# Side-chain replacements in a minibinder for a Sphingobacterium DUF4783 protein

An isoleucine on a β-strand of the target, a DUF4783 domain-containing protein from Sphingobacterium, lay where the first strand and first helix of an 82-residue minibinder converged. All structures and binding outcomes described here were computed, not measured.

Target sequence: MRISANNIDKNSLPRYESSLFISDINDALMLQLKAGNAKNIARHFATNVTLSILSEDGQYSKFQAEMLLESFFSKNKPGAVKLIQKITNKTNYSYYVYQLTSNKNLFRVFVKISSAKSTQTIEEFRVEKQASK

Starting binder sequence: EELLEFEIEQNLKAYKNPKEAAESLRETVKTLARTEAEKRGWKVAPKSEIPKGFEGYILVIFDPKTKKFYPVASNLSRSLQQ

The two are predicted to dock like this:
């Protein structure tokens, strides 16, 4: 079996428009991430969410995930947030990838969104420290 | 059989230049591949265990049950080297 990205093997990458088509949850997340508002972000969490903060992975309740995320923001107060990628597959979920700046540190934030019940729910939230570039 | 196929839309305004965008895309593909390998019980192959012929790939994934190696994202790197 092989793992592949949809944008390889072609002579050109898919053309991005100057503004991405994005869902309403992205508007909320941009503000909430910028503010470091773990409580409001956690309102979107599934009952149990996969949380990976700096390679510390786990399955957590919504409340536990909120507390861990609040701890991350207290140590890494956000300065700037950019949506850098939107990832979809043929199932009913997508990832939004953000770059989050905190002081001199850059983080890559992956948020897996499910829309299976006509509401947008965060099933996975990952924070990776970006290399010094 | 299920290939992992992602459609990735990049926000080109978030990058200073095409090189930075390409590097960002490669890092995202690595994260997605690692995440999916973990779900399947597969491993990222250590550099010392990468088979001959796979040295140029960004990352190689190993299925311990079948002993097969799967390269990731080599074509992406070449397409961006214009």
């Amino acid at each position: 079996m092989r793992i592949s990205a949809n944008n390889i093997d072609k002579n050109s990458l898919p053309r991005y428009e100057s503004s991405l088509f994005i869902s309403d949850i992205n508007d909320a997340l941009m503000l909430q991430l910028k503010a470091g508002n773990a409580k409001n972000i956690a309102r979107h969490f599934a009952t149990n969410v996969t949380l990976s903060i700096l390679s510390e992975d786990g399955q957590y309740s919504k409340f536990q995930a909120e507390m861990l995320l609040e701890s991350f923001f207290s140590k890494n107060k956000p300065g700037a947030v950019k949506l850098i990628q939107k990832i979809t597959n043929k199932t009913n979920y997508s990832y939004y990838v953000y770059q989050l700046t905190s002081n001199k540190n850059l983080f890559r934030v992956f948020v897996k969104i499910s829309s299976a019940k006509s509401t947008q729910t965060i099933e996975e939230f990952r924070v990776e420290k970006q290399a010094s570039k | 059989e299920e290939l992992l196929e992602f459609e990735i839309e990049q926000n080109l305004k978030a990058y200073k230049n095409p090189k930075e965008a390409a590097e960002s895309l490669r890092e995202t593909v690595k994260t997605l591949a690692r995440t999916e390998a973990e779900k399947r019980g597969w491993k990222v192959a250590p550099k010392s265990e990468i088979p001959k012929g796979f040295e140029g790939y960004i990352l190689v994934i190993f299925d311990p049950k079948t002993k097969k190696f799967y390269p990731v994202a080599s074509n992406l790197s070449r397409s961006l080297q214009q």

That isoleucine, target I87, was covered by binder F6, I8 and L32. Binder E7, E9 and N11 paired backbone to backbone with target T88, K86 and I84, while the helix reached target Q85, R108 and F110. Each round modified the best design so far, called the parent, and was judged against it.

## Round 1: T35->W

Binder T35, on the helix, only grazed target E124 and R126. Tryptophan was predicted to improve binding and was carried forward.

In a shifted pose, W35 lay against target Y95, F110 and R126 and hydrogen-bonded to E128. Its broad ring probably covered a surface that threonine was too short to reach.

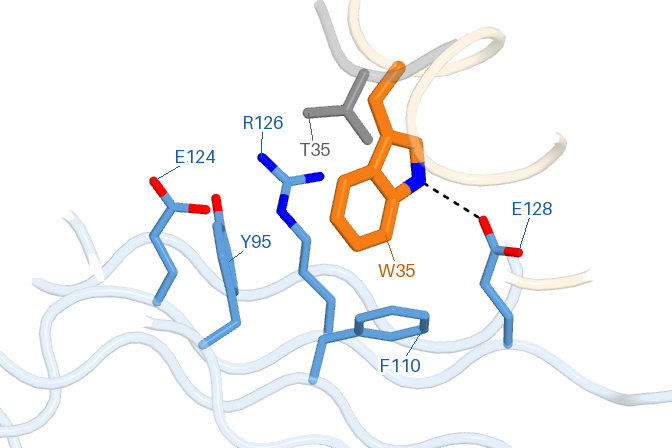
T35->W with target Y95, F110, E124, R126 and E128, showing the old side chain in gray, the new one in orange and target residues in blue. Only one of the repeated predictions is pictured each time, with dashes for its possible hydrogen bonds; a bond that most other predictions lack is treated as absent in the text.

## Round 2: I8->D

Binder I8, on the first strand, rested against target Q85 and I87. The replacement was predicted to be severely damaging, and the parent stayed.

D8 merely brushed target K86, the pose moved, and binder N11 lost its backbone pairing with target I84. A charged group that prefers water was probably a poor cover for nonpolar I87.

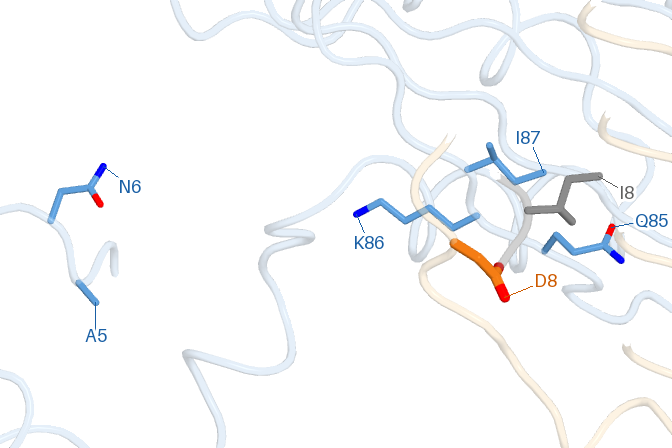
I8->D with target residues including Q85, K86 and I87.

## Round 3: S24->D/L32->I

On the binder helix, S24 hydrogen-bonded to target Q85 and R108, and L32 touched target I87. Together the replacements were predicted to be highly advantageous, and both entered the parent.

The pose shifted. D24 kept the Q85 bond and formed a salt bridge with R108, while I32 touched target Y95 as well as I87. Charge pairing and better nonpolar fit were both plausible contributors, but neither replacement was tested alone.

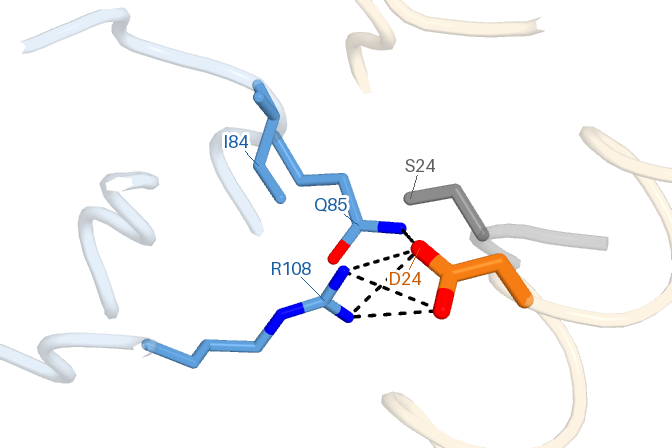
S24->D with target I84, Q85 and R108.

## Round 4: E36->W

Binder E36, on the helix, touched target Y93, hydrogen-bonded to Y95 and formed a salt bridge with K112, although it lay near negatively charged E124. Tryptophan was predicted to impair binding greatly and was discarded.

W36 found no lasting contact. Losing the polar interactions apparently outweighed any relief from charge repulsion.

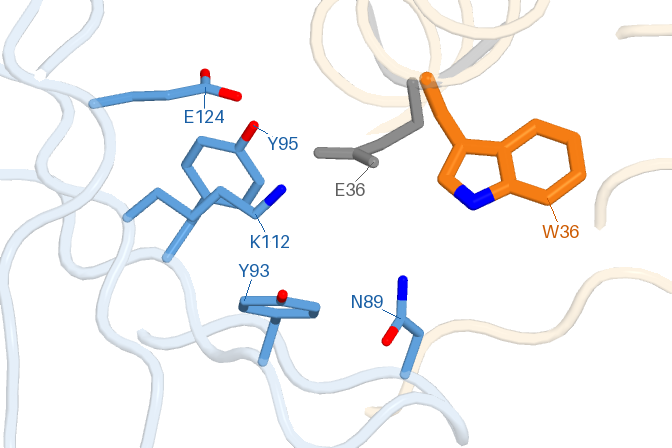
E36->W with target N89, Y93, Y95, K112 and E124.

## Round 5: K39->F

Binder K39, a helical turn further on, hydrogen-bonded to target Y95 and lay against E124 in a salt bridge, close to positively charged K112 and R126. Phenylalanine was predicted to be damaging, so lysine remained.

F39 had no stable partner on the target. The likely cost was the lost salt bridge and hydrogen bond, which a phenyl ring cannot supply.

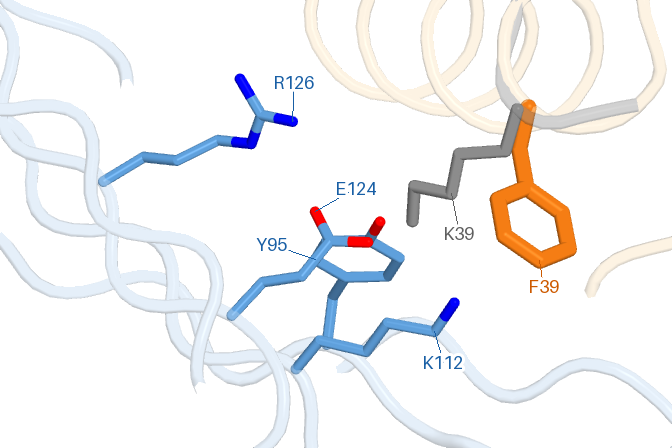
K39->F with target Y95, K112, E124 and R126.

## Round 6: E2->N/T28->N

Binder E2, in the opening loop, scarcely reached target N89, while helical T28 touched and hydrogen-bonded to target Q85. This pair was predicted to improve binding, giving a new parent.

N2 made a backbone-mediated hydrogen bond with N89. N28 bonded to target Q85 and R108 and lay against F110, which binder I32 now also touched. An amide can both donate and accept hydrogen bonds, which may have suited position 28, but the gain could not be assigned to either replacement.

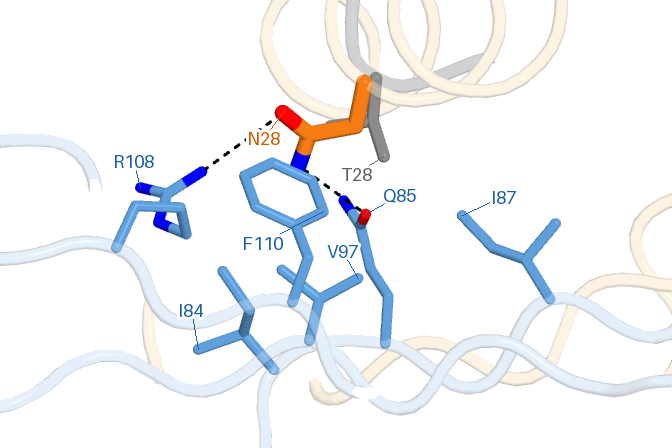
T28->N with target residues including Q85, R108 and F110.

## Round 7: I8->V

In this parent, binder strand residue I8 leaned on target I87. Valine was predicted to be tolerated, with no clear gain, and was not adopted.

V8 kept the I87 contact. Set beside the aspartate result, this suggested that nonpolar character mattered more here than exact size.

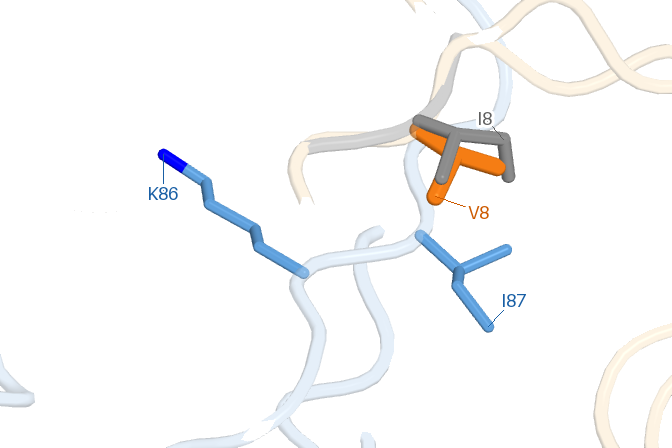
I8->V with target K86 and I87.

## Round 8: R78->K

Binder R78 sat in a loop near the C-terminus without a persistent target contact. The predicted effect of lysine was neutral, and the parent stood.

K78 likewise stayed clear of the target, so exchanging these positive side chains presumably left the interface undisturbed.

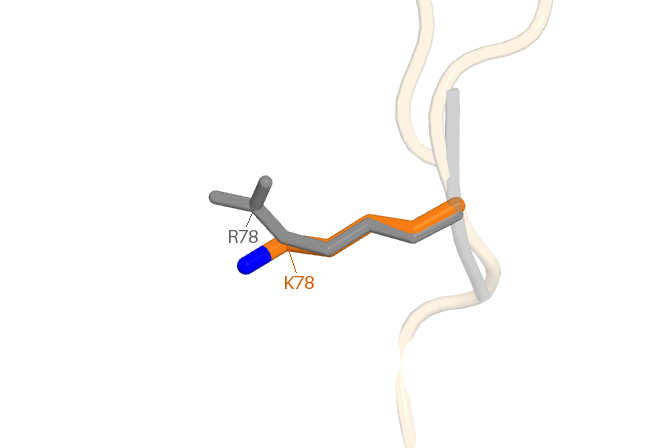
R78->K, with no target residue near enough to be drawn.

## Round 9: L80->I

Binder L80, in the same loop, nestled against target L83 and Q85. Predicted binding was essentially unchanged by isoleucine, so leucine stayed.

I80 touched the same residues, suggesting that this patch accepted either branching pattern.

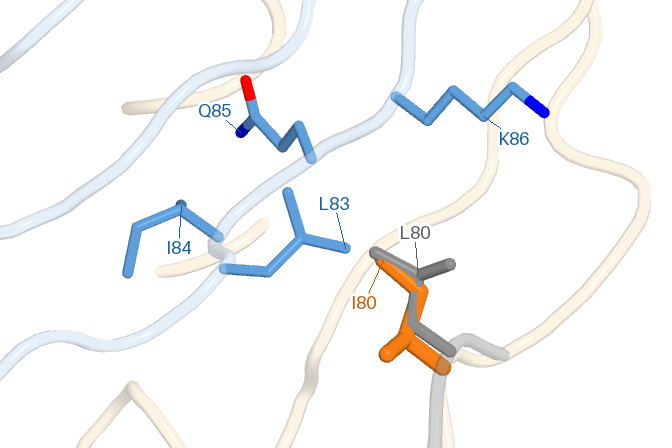
L80->I with target L83, I84, Q85 and K86.

## Round 10: K39->R

Binder K39 still linked the helix to target Y95 and E124. Arginine was predicted to impair binding and was dropped.

R39 preserved the E124 salt bridge and remained near positive target K112 and R126, but lost the Y95 hydrogen bond and the close fit against E124. Charge alone therefore seemed insufficient, and lysine's smaller tip probably suited the site better.

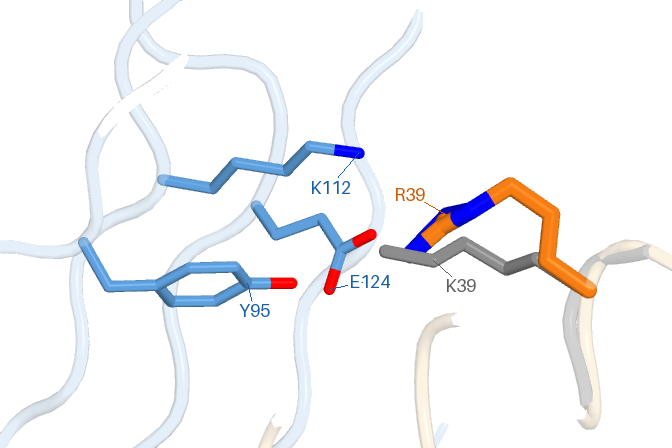
K39->R with target Y95, K112 and E124.

## Round 11: I8->V/Q10->I

On the binder strand, I8 touched target I87 and Q10 touched target Q85. The combination was predicted to be tolerated but did not displace the parent.

V8 again met I87, whereas I10 only skimmed target I84 and Q85. Binder D24 regained a hydrogen bond to Q85, so the Q10 contact may have been either minor or compensated.

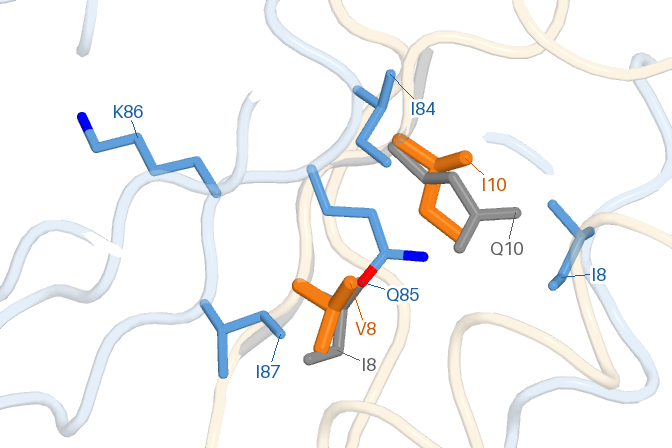
I8->V/Q10->I with target residues including I84, Q85 and I87, the old binder overlaid on the new pose.

## Round 12: L3->S/F6->N

Binder loop residue L3 made backbone-mediated hydrogen bonds with target N89 and Y93, and strand residue F6 lay against target I87, N89 and Y93. These replacements were predicted to be very damaging, and neither was kept.

Both new residues lacked lasting contacts, the pose changed, and binder E7 lost its pairing with target T88. Removing the aromatic ring may have unseated this end of the strand, although L3->S could also have contributed.

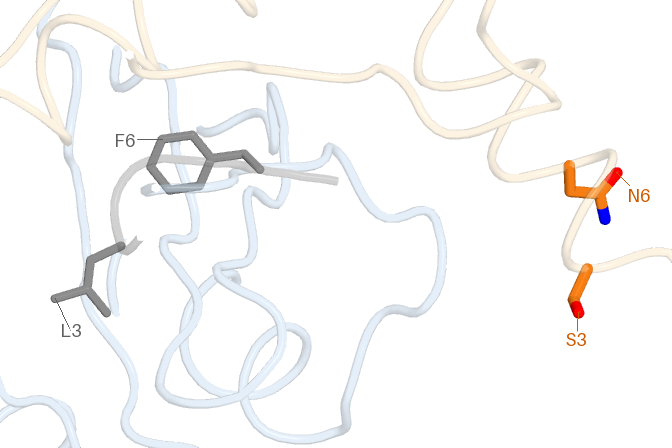
L3->S/F6->N with the old binder overlaid on the new pose and no target residue near enough to be drawn.

## Round 13: W35->T/K39->F

On the binder helix, W35 covered target Y95, F110 and R126, while K39 engaged target Y95 and E124. Changing both was predicted to impair binding, and the parent was retained.

T35 made only glancing contact with target E124 and R126, as did F39 with target T50, Q59 and E124. Reduced packing and lost polar bonds were plausible causes, but K39->F had been unfavorable alone, leaving the share of W35->T uncertain.

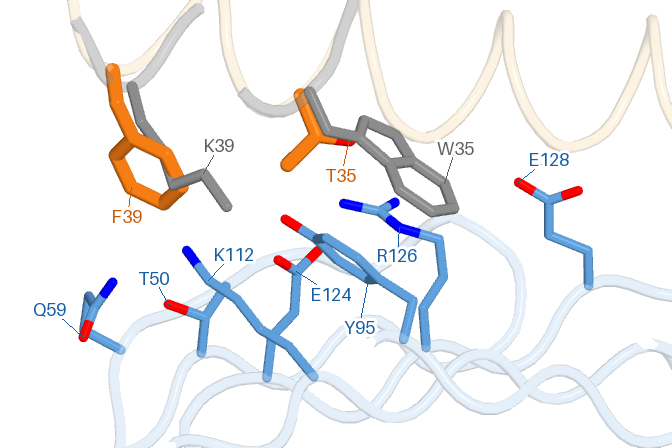
W35->T/K39->F with target residues including T50, Q59, Y95, E124 and R126.

## Round 14: E5->D/E7->Q

On the binder strand, E5 had a backbone-mediated hydrogen bond with target N89, and E7 paired with target T88. The prediction was neutral, leaving the parent in place.

D5 and Q7 preserved these bonds, probably because main-chain interactions depend only indirectly on the side chain.

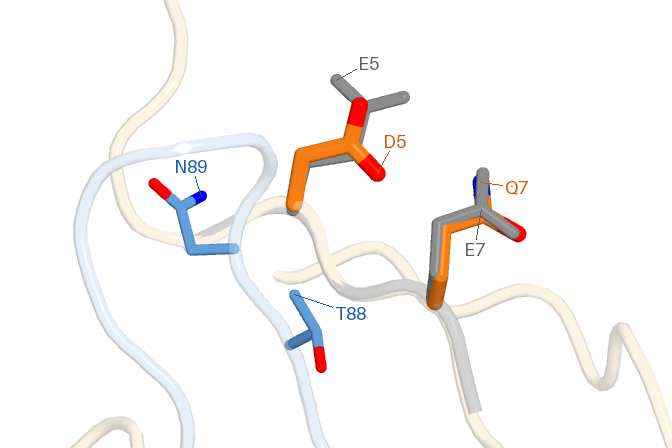
E5->D/E7->Q with target T88 and N89.

## Round 15: N28->S/E36->Q

From the binder helix, N28 contacted target Q85, R108 and F110, and E36 engaged target Y93, Y95 and K112. The pair was predicted to be damaging and was set aside.

S28 kept the hydrogen bonds but no longer touched F110. Q36 still met Y93 and bonded to Y95, but lost its packing against Y95 and the K112 salt bridge. Either replacement could have been responsible, and preserving hydrogen bonds was apparently not enough.

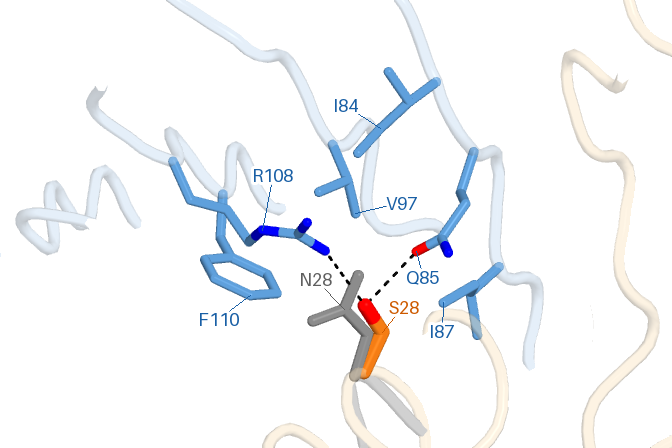
N28->S with target residues including Q85, R108 and F110.

## Round 16: E7->Q/L25->F

Binder strand residue E7 paired with target T88, and helical L25 touched target Q85. A large impairment of binding was predicted, so the parent stayed.

In a displaced pose, F25 contacted target E17, S18, Q85 and I87, while Q7 left T88 for target L20. Since E7->Q had been tolerated in round 14, the bulkier phenylalanine was the likelier cause, perhaps gaining its contacts at the expense of strand pairing.

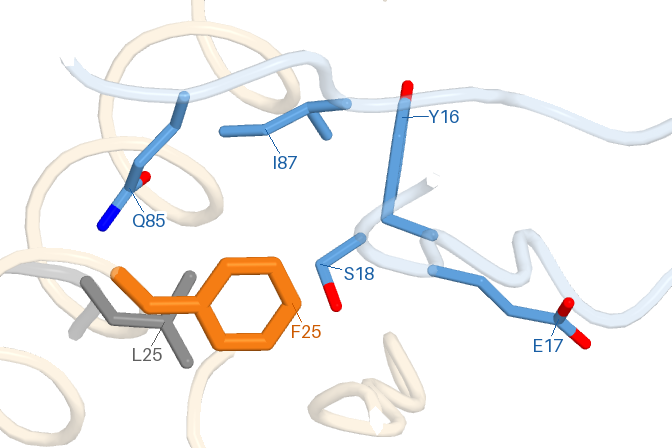
L25->F with target Y16, E17, S18, Q85 and I87, the old binder overlaid on the new pose.

## Round 17: E5->N

Binder strand residue E5 met target N89 through a backbone-mediated hydrogen bond. Asparagine was predicted to be tolerated, though it was not carried forward.

N5 made the same bond, suggesting that negative charge was dispensable here.

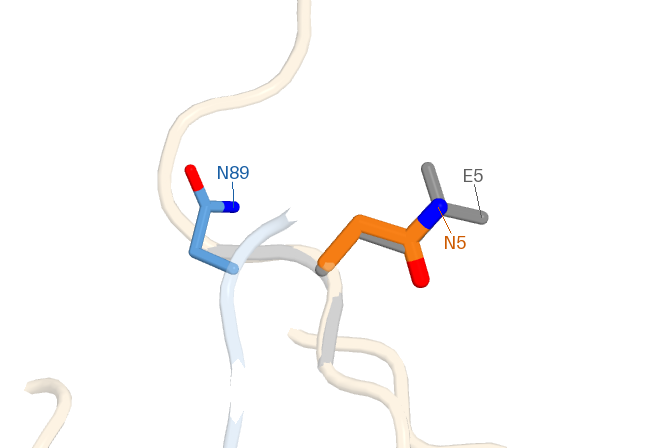
E5->N with target N89.

## Round 18: W35->R/K39->F

The binder helix presented W35 to target Y95, F110 and R126, and K39 to target Y95 and E124. This combination was predicted to impair binding severely and was rejected.

Neither new residue held a contact, the pose shifted, and the binder's opening loop lost its bonds to target N89 and Y93. The setback exceeded that of K39->F alone in an earlier parent, suggesting an added cost from placing arginine where a ring had lain against positive R126.

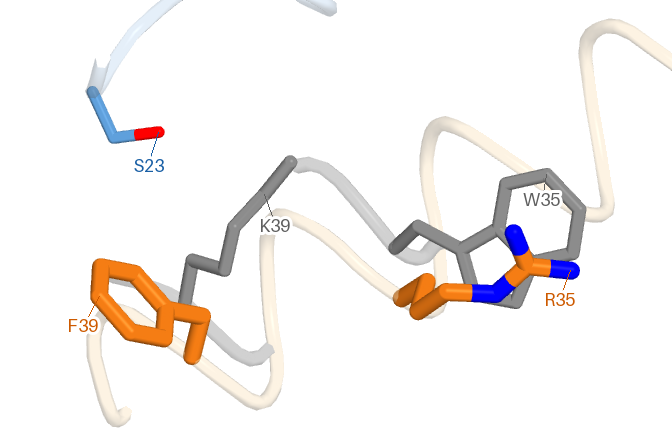
W35->R/K39->F with target S23, the old binder overlaid on the new pose.

## The resulting design

The best design arose in round 6 and carried E2->N/S24->D/T28->N/L32->I/T35->W. It was predicted to bind far better than the starting binder, and its interface was modelled with confidence.

Final binder sequence: ENLLEFEIEQNLKAYKNPKEAAEDLRENVKTIARWEAEKRGWKVAPKSEIPKGFEGYILVIFDPKTKKFYPVASNLSRSLQQ

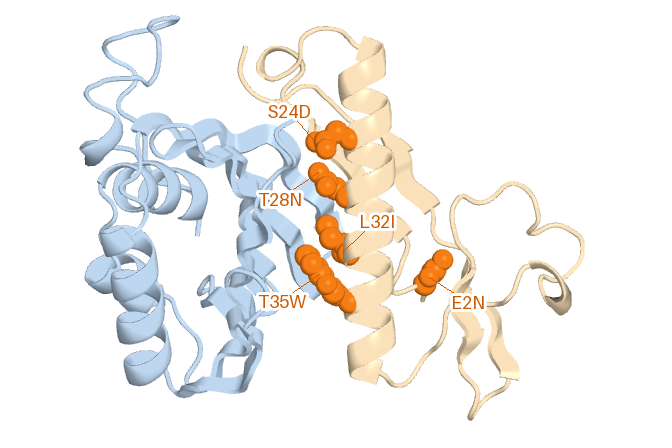
The final complex, with the target in pale blue, the binder in pale orange and side chains that differ from the start as orange spheres.

## What this target wants from a binder

The predictions favored a binder strand paired with the target backbone from I84 to T88, with nonpolar side chains around target I87. These were phenylalanine at binder position 6, isoleucine or valine at 8, and isoleucine at 32.

On the helix, they favored tryptophan at 35 against target Y95, F110 and R126, glutamate at 36 facing target K112, and lysine at 39 between target Y95 and E124. Aspartate at 24 and asparagine at 28 complemented target R108, although the evidence for these, as for positions 2, 6 and 32, came only from paired replacements.

Conservative replacements were tolerated at binder positions 5, 78 and 80. The predictions disfavored aspartate at 8, tryptophan at 36, and phenylalanine or arginine at 39, and probably also extra bulk at 25 or loss of the rings at 6 and 35. Most of the largest predicted losses came with a moved pose and broken backbone hydrogen bonds, so the favored side chains were those that added contact while leaving the strand pairing intact.